The surface of 3-dehydroquinate dehydratase from an FCB group bacterium poses a mixed chemical problem. A strand with backbone hydrogen bonds to offer lies among helices and loops bearing hydrophobic, polar and charged side chains, and a binder has to suit them all at once. Here a 64-residue minibinder, with two helices and a pairing strand, takes on the task. All structures and binding outcomes are computer predictions, not measurements.

Target: MSDIAVFNGPNLASLGIREPAIYGNTSSVELESKLKQWCVQAGFGVVFGQYDSEGQLVAAVNKASLNCEALIINPGGLSHTSVAVLDAMRAFKGPVVEIHISQIHTREPYRHRMLTAGGAGVVVSGAGIYGYFSAIDIVRELLRR

Starting binder: MTEEQYAAAQAAAKDGVISQVIITKSGKVLINSMPLEDASPEAIEKFRREGLKKLLELFRKERQ

Computed backbone of the complex, before any changes:
Amino acid sequence: MSDIAVFNGPNLASLGIREPAIYGNTSSVELESKLKQWCVQAGFGVVFGQYDSEGQLVAAVNKASLNCEALIINPGGLSHTSVAVLDAMRAFKGPVVEIHISQIHTREPYRHRMLTAGGAGVVVSGAGIYGYFSAIDIVRELLRR
Amino acid sequence: MTEEQYAAAQAAAKDGVISQVIITKSGKVLINSMPLEDASPEAIEKFRREGLKKLLELFRKERQ
Repeated sequence: MSDIAVFNGPNLASLGIREPAIYGNTSSVELESKLKQWCVQAGFGVVFGQYDSEGQLVAAVNKASLNCEALIINPGGLSHTSVAVLDAMRAFKGPVVEIHISQIHTREPYRHRMLTAGGAGVVVSGAGIYGYFSAIDIVRELLRR
Repeated sequence: MTEEQYAAAQAAAKDGVISQVIITKSGKVLINSMPLEDASPEAIEKFRREGLKKLLELFRKERQ
């Protein structure tokens, strides 16, 4: 069974608090459970992680390059600032999809620059937790190639 | 992103609308939206598939 890494950067432990009508009332633990169930039905395993620091996220991405076929990453605010996360994403062997649950294009101007997007083949923004499921679909198609 | 693509993404992010902005490494931007009031499990699945279909079509065109 092929594993897909799904990693969240800092400040993403409580995904559903801010707009439960769109996102449901979803914690990162609940998201992990839903993603694992979804992927098992499709024949994939999931390595899920919630990382509170840049260094932890970088280490997780580097480790996943050895053990996972694809990376789905929500770097949180690190998307806009972290060359270290960008470099880890660029070193990842396999498809990389970056996601953001909010519509970052309507937020503060400094969030419009997605530095880490240079390490992703596809960025998905604005669809809340459904973006993770879109990312799964995208990765499955990229792996068939 | 170009200024036009930025404006389109911002315009799609309205109250009462779920929108998805998909950006490729080649710099293409794909946007699909649906009214939040219409959001059922089936509608959300269709919404997600529409984004994927647009993306796959773009990849096909870019590869020839």

Each variant is made from the incumbent, the best design so far, and compared with it. Substitutions are always in the binder.

## Variant 1

Problem: In which direction does F59L, in the second helix, push predicted binding?

Solution: Downward. Binder F59 packs against target L142, whereas leucine only grazes it. In this pose, the smaller side chain probably lacks the reach.

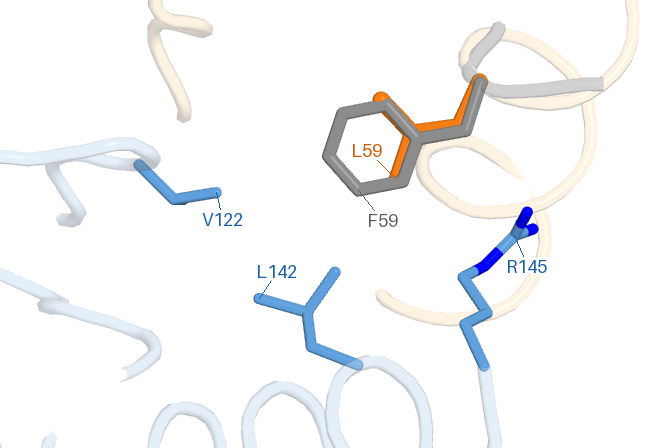
F59L near target V122, L142 and R145, with the old side chain gray, the new one orange and target residues blue. Throughout, dashed lines are the polar contacts of just the one model drawn; some don't hold up in repeat predictions, and the text doesn't count them.

## Variant 2

Problem: Should I expect S19T/V21F/K25S/R63K to leave binding intact, or change it?

Solution: Expect a change for the worse. Binder strand position 19 loses its backbone hydrogen bond with target A127, and loop position 25 loses its bond to the target's G118 backbone. Binder F21 still pairs with target S125, while K63 hardly meets target R145. The lost bonds may explain the decline, but no substitution is isolated.

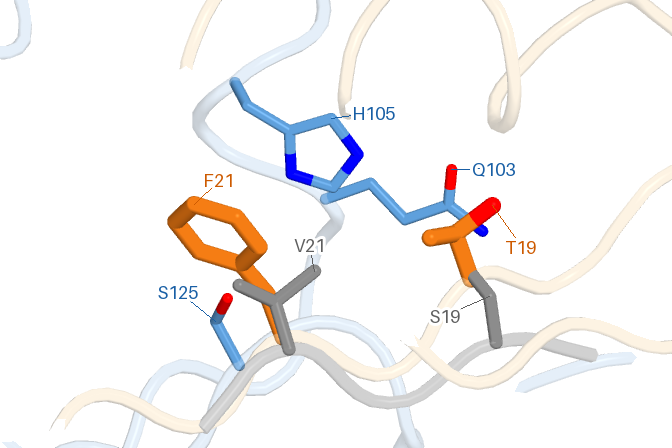
V21F and S19T near target Q103, H105 and S125.

## Variant 3

Problem: Would the M1R/I23F variant bind less well than the incumbent?

Solution: Yes, it is predicted to bind far less well, and has no reliable pose. In the incumbent, binder M1 rests on target H105, and strand residue I23 pairs with the target's V123 backbone. Added charge or bulk could disturb these contacts, though that is conjecture.

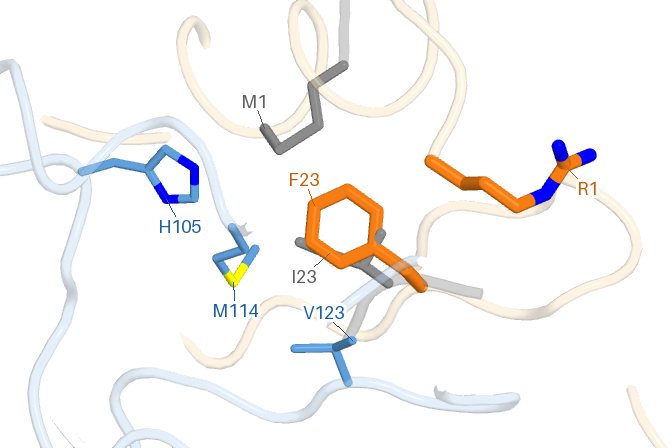
I23F and M1R near target H105, M114 and V123.

## Variant 4

Problem: If Y6H/A13M/S19A/R63Y were the only difference from the incumbent, would binding remain the same?

Solution: No, predicted binding would fall sharply, with no dependable placement. In the incumbent, first-helix Y6 packs on target H105 and H112 and hydrogen-bonds to the latter, while loop residue A13 sits against target Q103 and T106. Shrinking one and enlarging the other may spoil the fit, but the other two substitutions could also contribute.

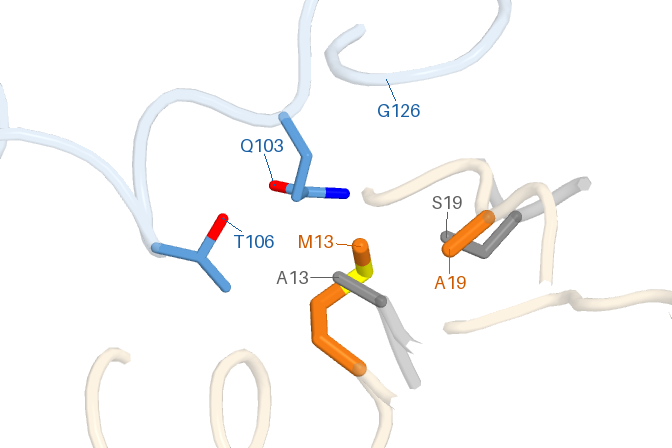
S19A and A13M near target Q103, T106 and G126.

## Variant 5

Problem: Which way does I23M/R48N move predicted binding?

Solution: Upward, and this variant becomes the incumbent. Binder M23 keeps the pairing with target V123 and adds hydrophobic contact with target M114. In the second helix, position 48 gives up a salt bridge with target D137 and packing on W38, F133 and S134. Asparagine instead hydrogen-bonds to the target's I22 backbone and packs on its Y130.

The pose shifts, and binder E3 gains a salt bridge with target R113. The benefit may come from this reseating, and neither substitution can claim it alone.

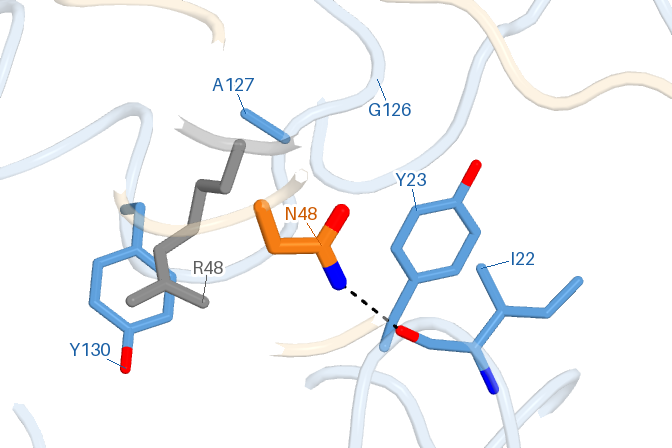
R48N near target I22, Y23, G126, A127 and Y130, with the old binder laid onto the new pose.

## Variant 6

Problem: Should I expect V21I/N48L to preserve binding or alter it?

Solution: Alter it, for the worse, according to the prediction. Binder L48 packs on target A127 and Y130, but its side chain cannot hydrogen-bond, and the link to target I22 disappears. Binder I21 keeps its strand pairing but loses contact with target Q103. Either loss could matter.

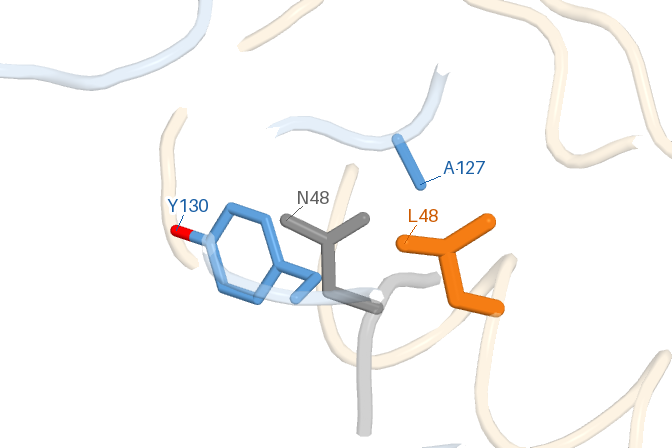
N48L near target A127 and Y130, with the old binder laid onto the new pose.

## Variant 7

Problem: Would A9S/A13M bind less well than the incumbent?

Solution: Yes, much less well in the prediction, which yields no trustworthy pose. Both binder alanines lie against target H105, and A13 also touches target T106. Such close seating may leave little room for a hydroxyl or a long methionine.

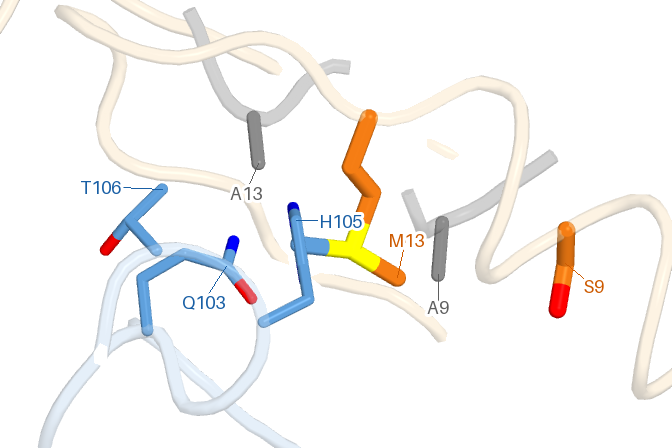
A13M and A9S near target Q103, H105 and T106.

## Variant 8

Problem: With M1F/R63D as the only difference, would binding stay the same?

Solution: No, computed binding would drop steeply. Binder F1 keeps methionine's contact with target A117 and adds V123. Near the other end, D63 forms a salt bridge with target R145, replacing arginine's hydrogen bond to the target's E141 backbone and its packing on L142. These exchanges look reasonable and do not explain so large a drop, although packing on target I22 and T106 is also lost.

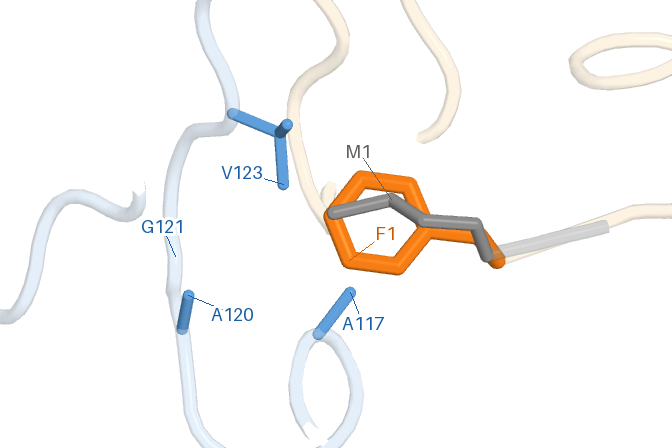
M1F near target A117, A120, G121 and V123.

## Variant 9

Problem: In which direction does M23A/K25R push predicted binding?

Solution: Far downward. Binder A23 still pairs with target V123 but no longer reaches target M114. Binder R25 gains a hydrogen bond to the target's G119 backbone and stops packing on G121. The pose shifts, suggesting that backbone pairing alone does not fix the binder's position.

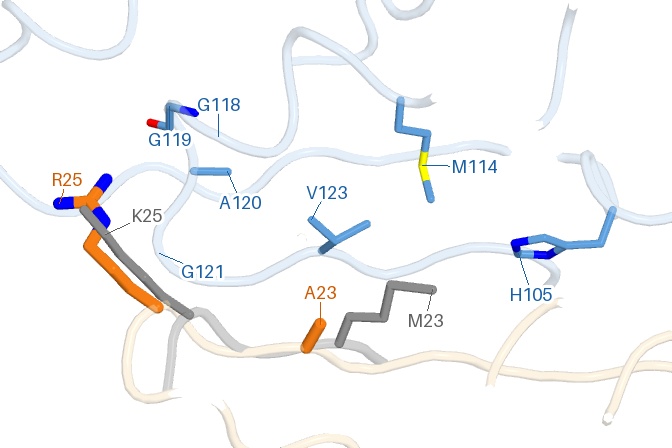
M23A and K25R near target H105, M114, G118 to G121 and V123.

## Variant 10

Problem: Should I expect A13D/M23V to leave binding intact?

Solution: No, expect it to be much worse, with no convincing pose. Aspartate brings charge to where binder A13 meets target H105 and T106, and valine shortens the side chain that reaches target M114. Either could be responsible.

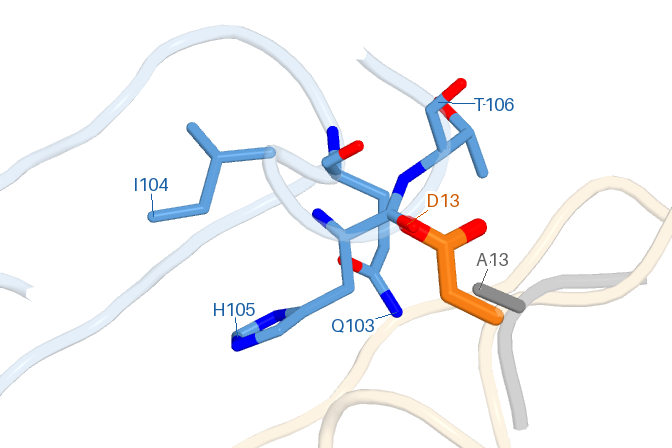
A13D near target Q103, I104, H105 and T106, with the variant laid onto the earlier design's pose.

## Variant 11

Problem: Would the K25E variant bind less well than the incumbent?

Solution: Yes, it is predicted to. Glutamate keeps lysine's backbone bond and packing with target G121, so the local contacts offer no explanation. Farther away, binder I18 and N48 both lose their hold on target I22, which may account for the decline.

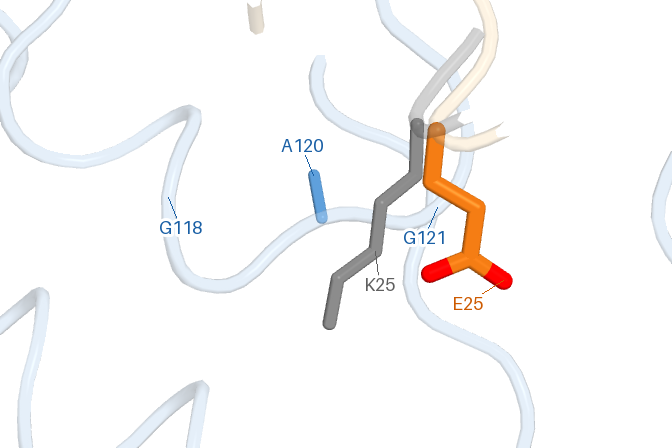
K25E near target G118, A120 and G121.

## Variant 12

Problem: If Q20L/K25E/G51A/F59L were the only difference, would binding remain the same?

Solution: No, predicted binding would increase, and all four substitutions enter the incumbent. On the strand, binder L20 adds target G126 to glutamine's contact with A127. Binder L59 moves from target V122 and I138 to E141 and L142, while E25 stays on target G121. Binder A51 has no steady target contact, though alanine generally favors a helix more than glycine does. Elsewhere, the binder gains packing on target I22 and Y23.

K25E and F59L each lower predicted binding when made alone on earlier designs. Their effects may depend on context, or their companions may outweigh them.

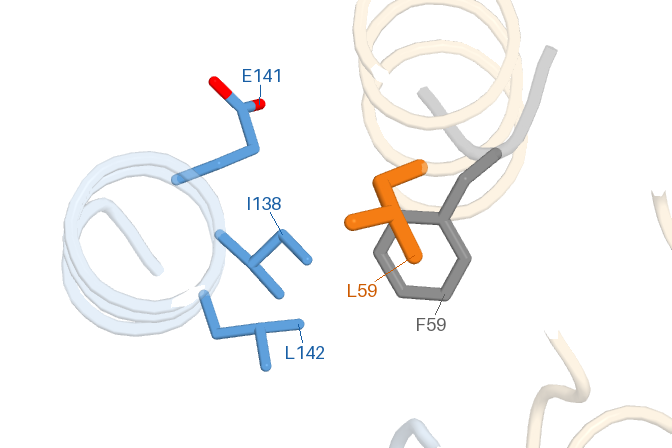
F59L near target I138, E141 and L142, with the old binder laid onto the new pose.

## Variant 13

Problem: Which way does F47L, in the second helix, move predicted binding?

Solution: Upward, making it the incumbent. Binder F47 only brushes target G126, and leucine has no persistent target contact, so the effect is probably indirect. Removing the ring may let the helix settle, consistent with new packing of binder P41 on target Y23.

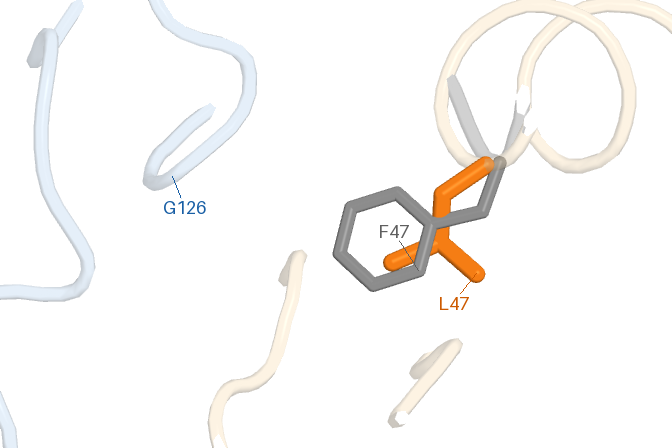
F47L near target G126.

## Variant 14

Problem: Should I expect Q10I, in the first helix, to leave binding intact or change it?

Solution: Expect it to stay essentially intact. Binder Q10 hydrogen-bonds to target H112, whereas isoleucine packs on target H105 and H112. Histidine accepts both polar and nonpolar partners, so the exchange may be roughly even. The incumbent keeps Q10.

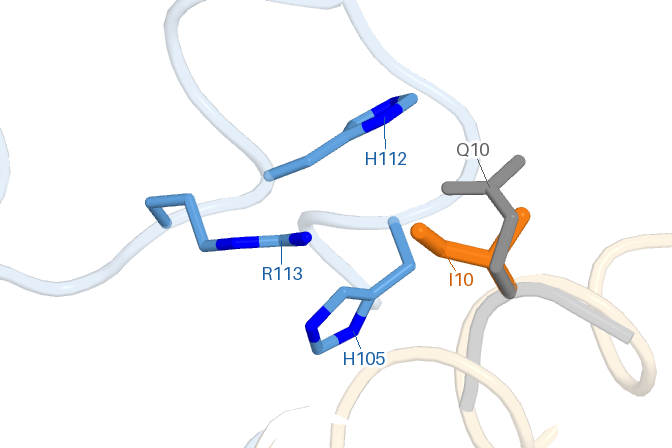
Q10I near target H105, H112 and R113.

## Variant 15

Problem: Would L55H, in the second helix, bind less well than the incumbent?

Solution: Yes, modelled binding is weaker. Both side chains pack on target I138, but a polar imidazole probably suits that hydrocarbon surface less well than leucine. Binder M23 also loses contact with target M114.

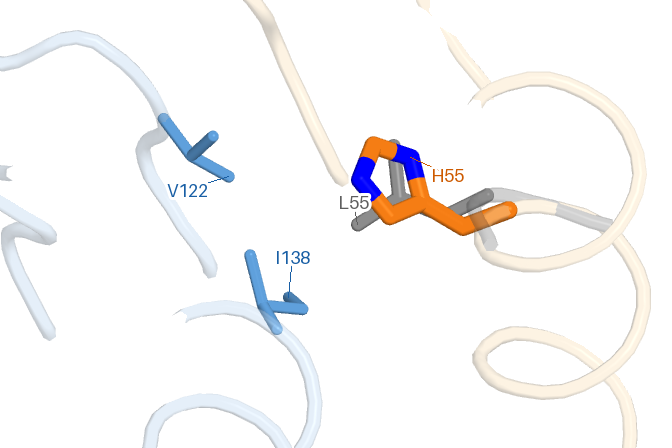
L55H near target V122 and I138.

## Variant 16

Problem: With A9L/V21P/E25I/L59F as the only difference, would binding hold steady?

Solution: No, predicted binding would decrease greatly, and the pose is different. Binder position 21 loses its backbone pairing with target S125, plausibly because proline has no amide hydrogen to donate. Binder L9 moves from target H105 to A127 and Y130, I25 scarcely reaches target G121, and F59 lies on target G121 and L142. Proline is a likely culprit, but is not tested alone.

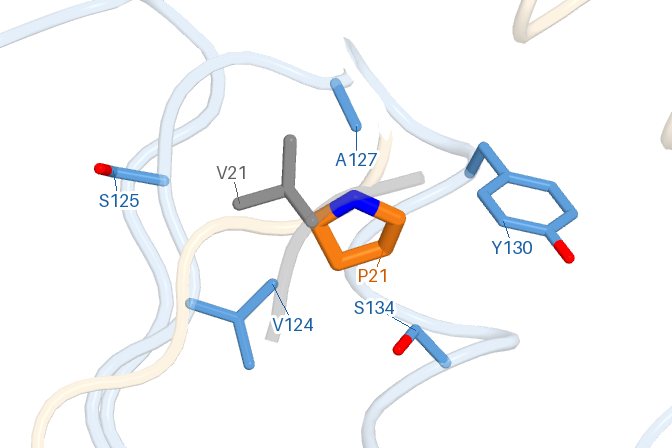
V21P near target V124, S125, A127, Y130 and S134, with the old binder laid onto the new pose.

## Variant 17

Problem: In which direction does Y6W/V21R push predicted binding?

Solution: Sharply downward. Binder Y6 packs on target H105, R113 and M114 and hydrogen-bonds to the M114 backbone. Tryptophan packs on target I104, M114 and V123, bonding to the H112 backbone instead. Binder R21 keeps its pairing and touches target H105. Binder A9, A13 and M23 all lose packing, suggesting that the bulkier pair crowds out its neighbors.

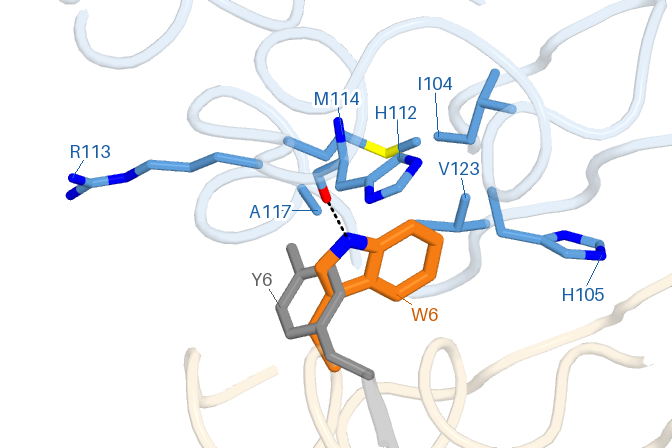
Y6W near target I104, H105, H112, R113, M114, A117 and V123.

## Variant 18

Problem: Should I expect S19L/I22M/E45Q/L59I to preserve binding or alter it?

Solution: Expect about the same binding, so the incumbent stands. Binder position 19 trades packing on target Q103 for a backbone hydrogen bond to it. Binder M22 stays on target V124, Q45 on target Y130, and I59 on target E141 and L142. Keeping the same partners probably explains the tolerance, even though binder M23 loses contact with target M114.

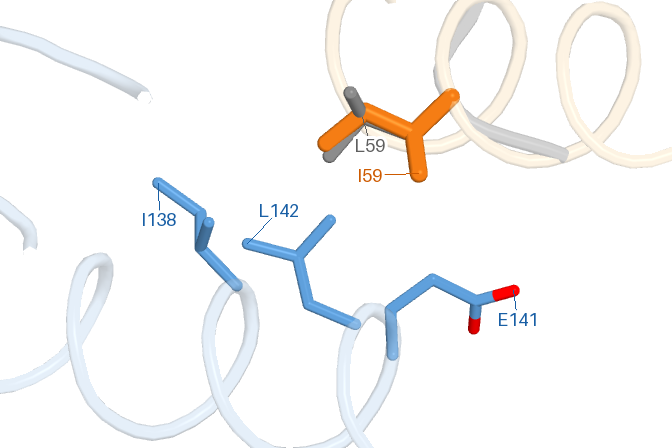
L59I near target I138, E141 and L142.

## What the predictions favor

The best design is variant 13, carrying Q20L/I23M/K25E/F47L/R48N/G51A/F59L. It is predicted to bind far better than the start, with a confidently modelled interface.

Final binder: MTEEQYAAAQAAAKDGVISLVIMTESGKVLINSMPLEDASPEAIEKLNREALKKLLELLRKERQ

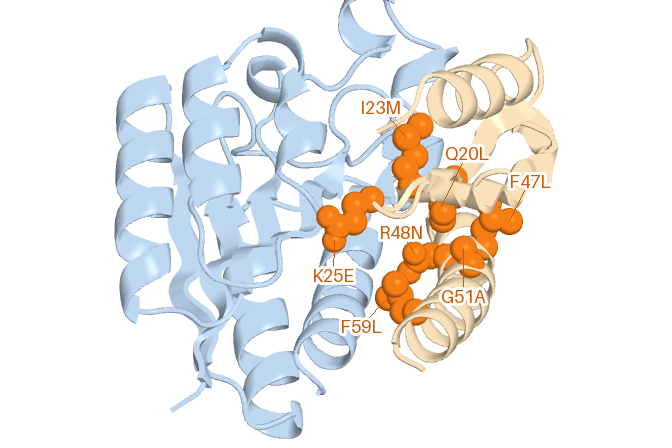
The final complex, with the target pale blue, the binder pale orange and side chains that differ from the start as orange spheres.

The predictions favor backbone pairing of binder positions 21, 23 and 25 with target S125, V123 and G121. Valine at 21 and methionine at 23 suit this strand, with leucine at 20 against target G126 and A127. Every variant that replaces V21 or M23 fares worse, although always with other substitutions present.

Around target H105 and T106, the favored arrangement has small alanines at binder positions 9 and 13. Binder Y6 offers a ring and a hydrogen bond near target M114, and E3 pairs with target R113. Position 10 accepts glutamine or isoleucine.

On the second helix, the predictions favor a compact polar residue at 48, where asparagine ends up bonded to target S134 and the Y130 backbone, and leucine over phenylalanine at 47. Binder L52, L55, L56 and L59 cover the target helix from S134 to L142, while R60 and R63 form salt bridges with target E141. Binder A39, P41 and I44 add nonpolar packing around target I22 and Y23.

The predictions argue against histidine at 55 and, less directly, against proline in the strand or added bulk or charge at 13. They also favor judging each substitution in context, since the same one can appear in both a weaker and a stronger predicted binder.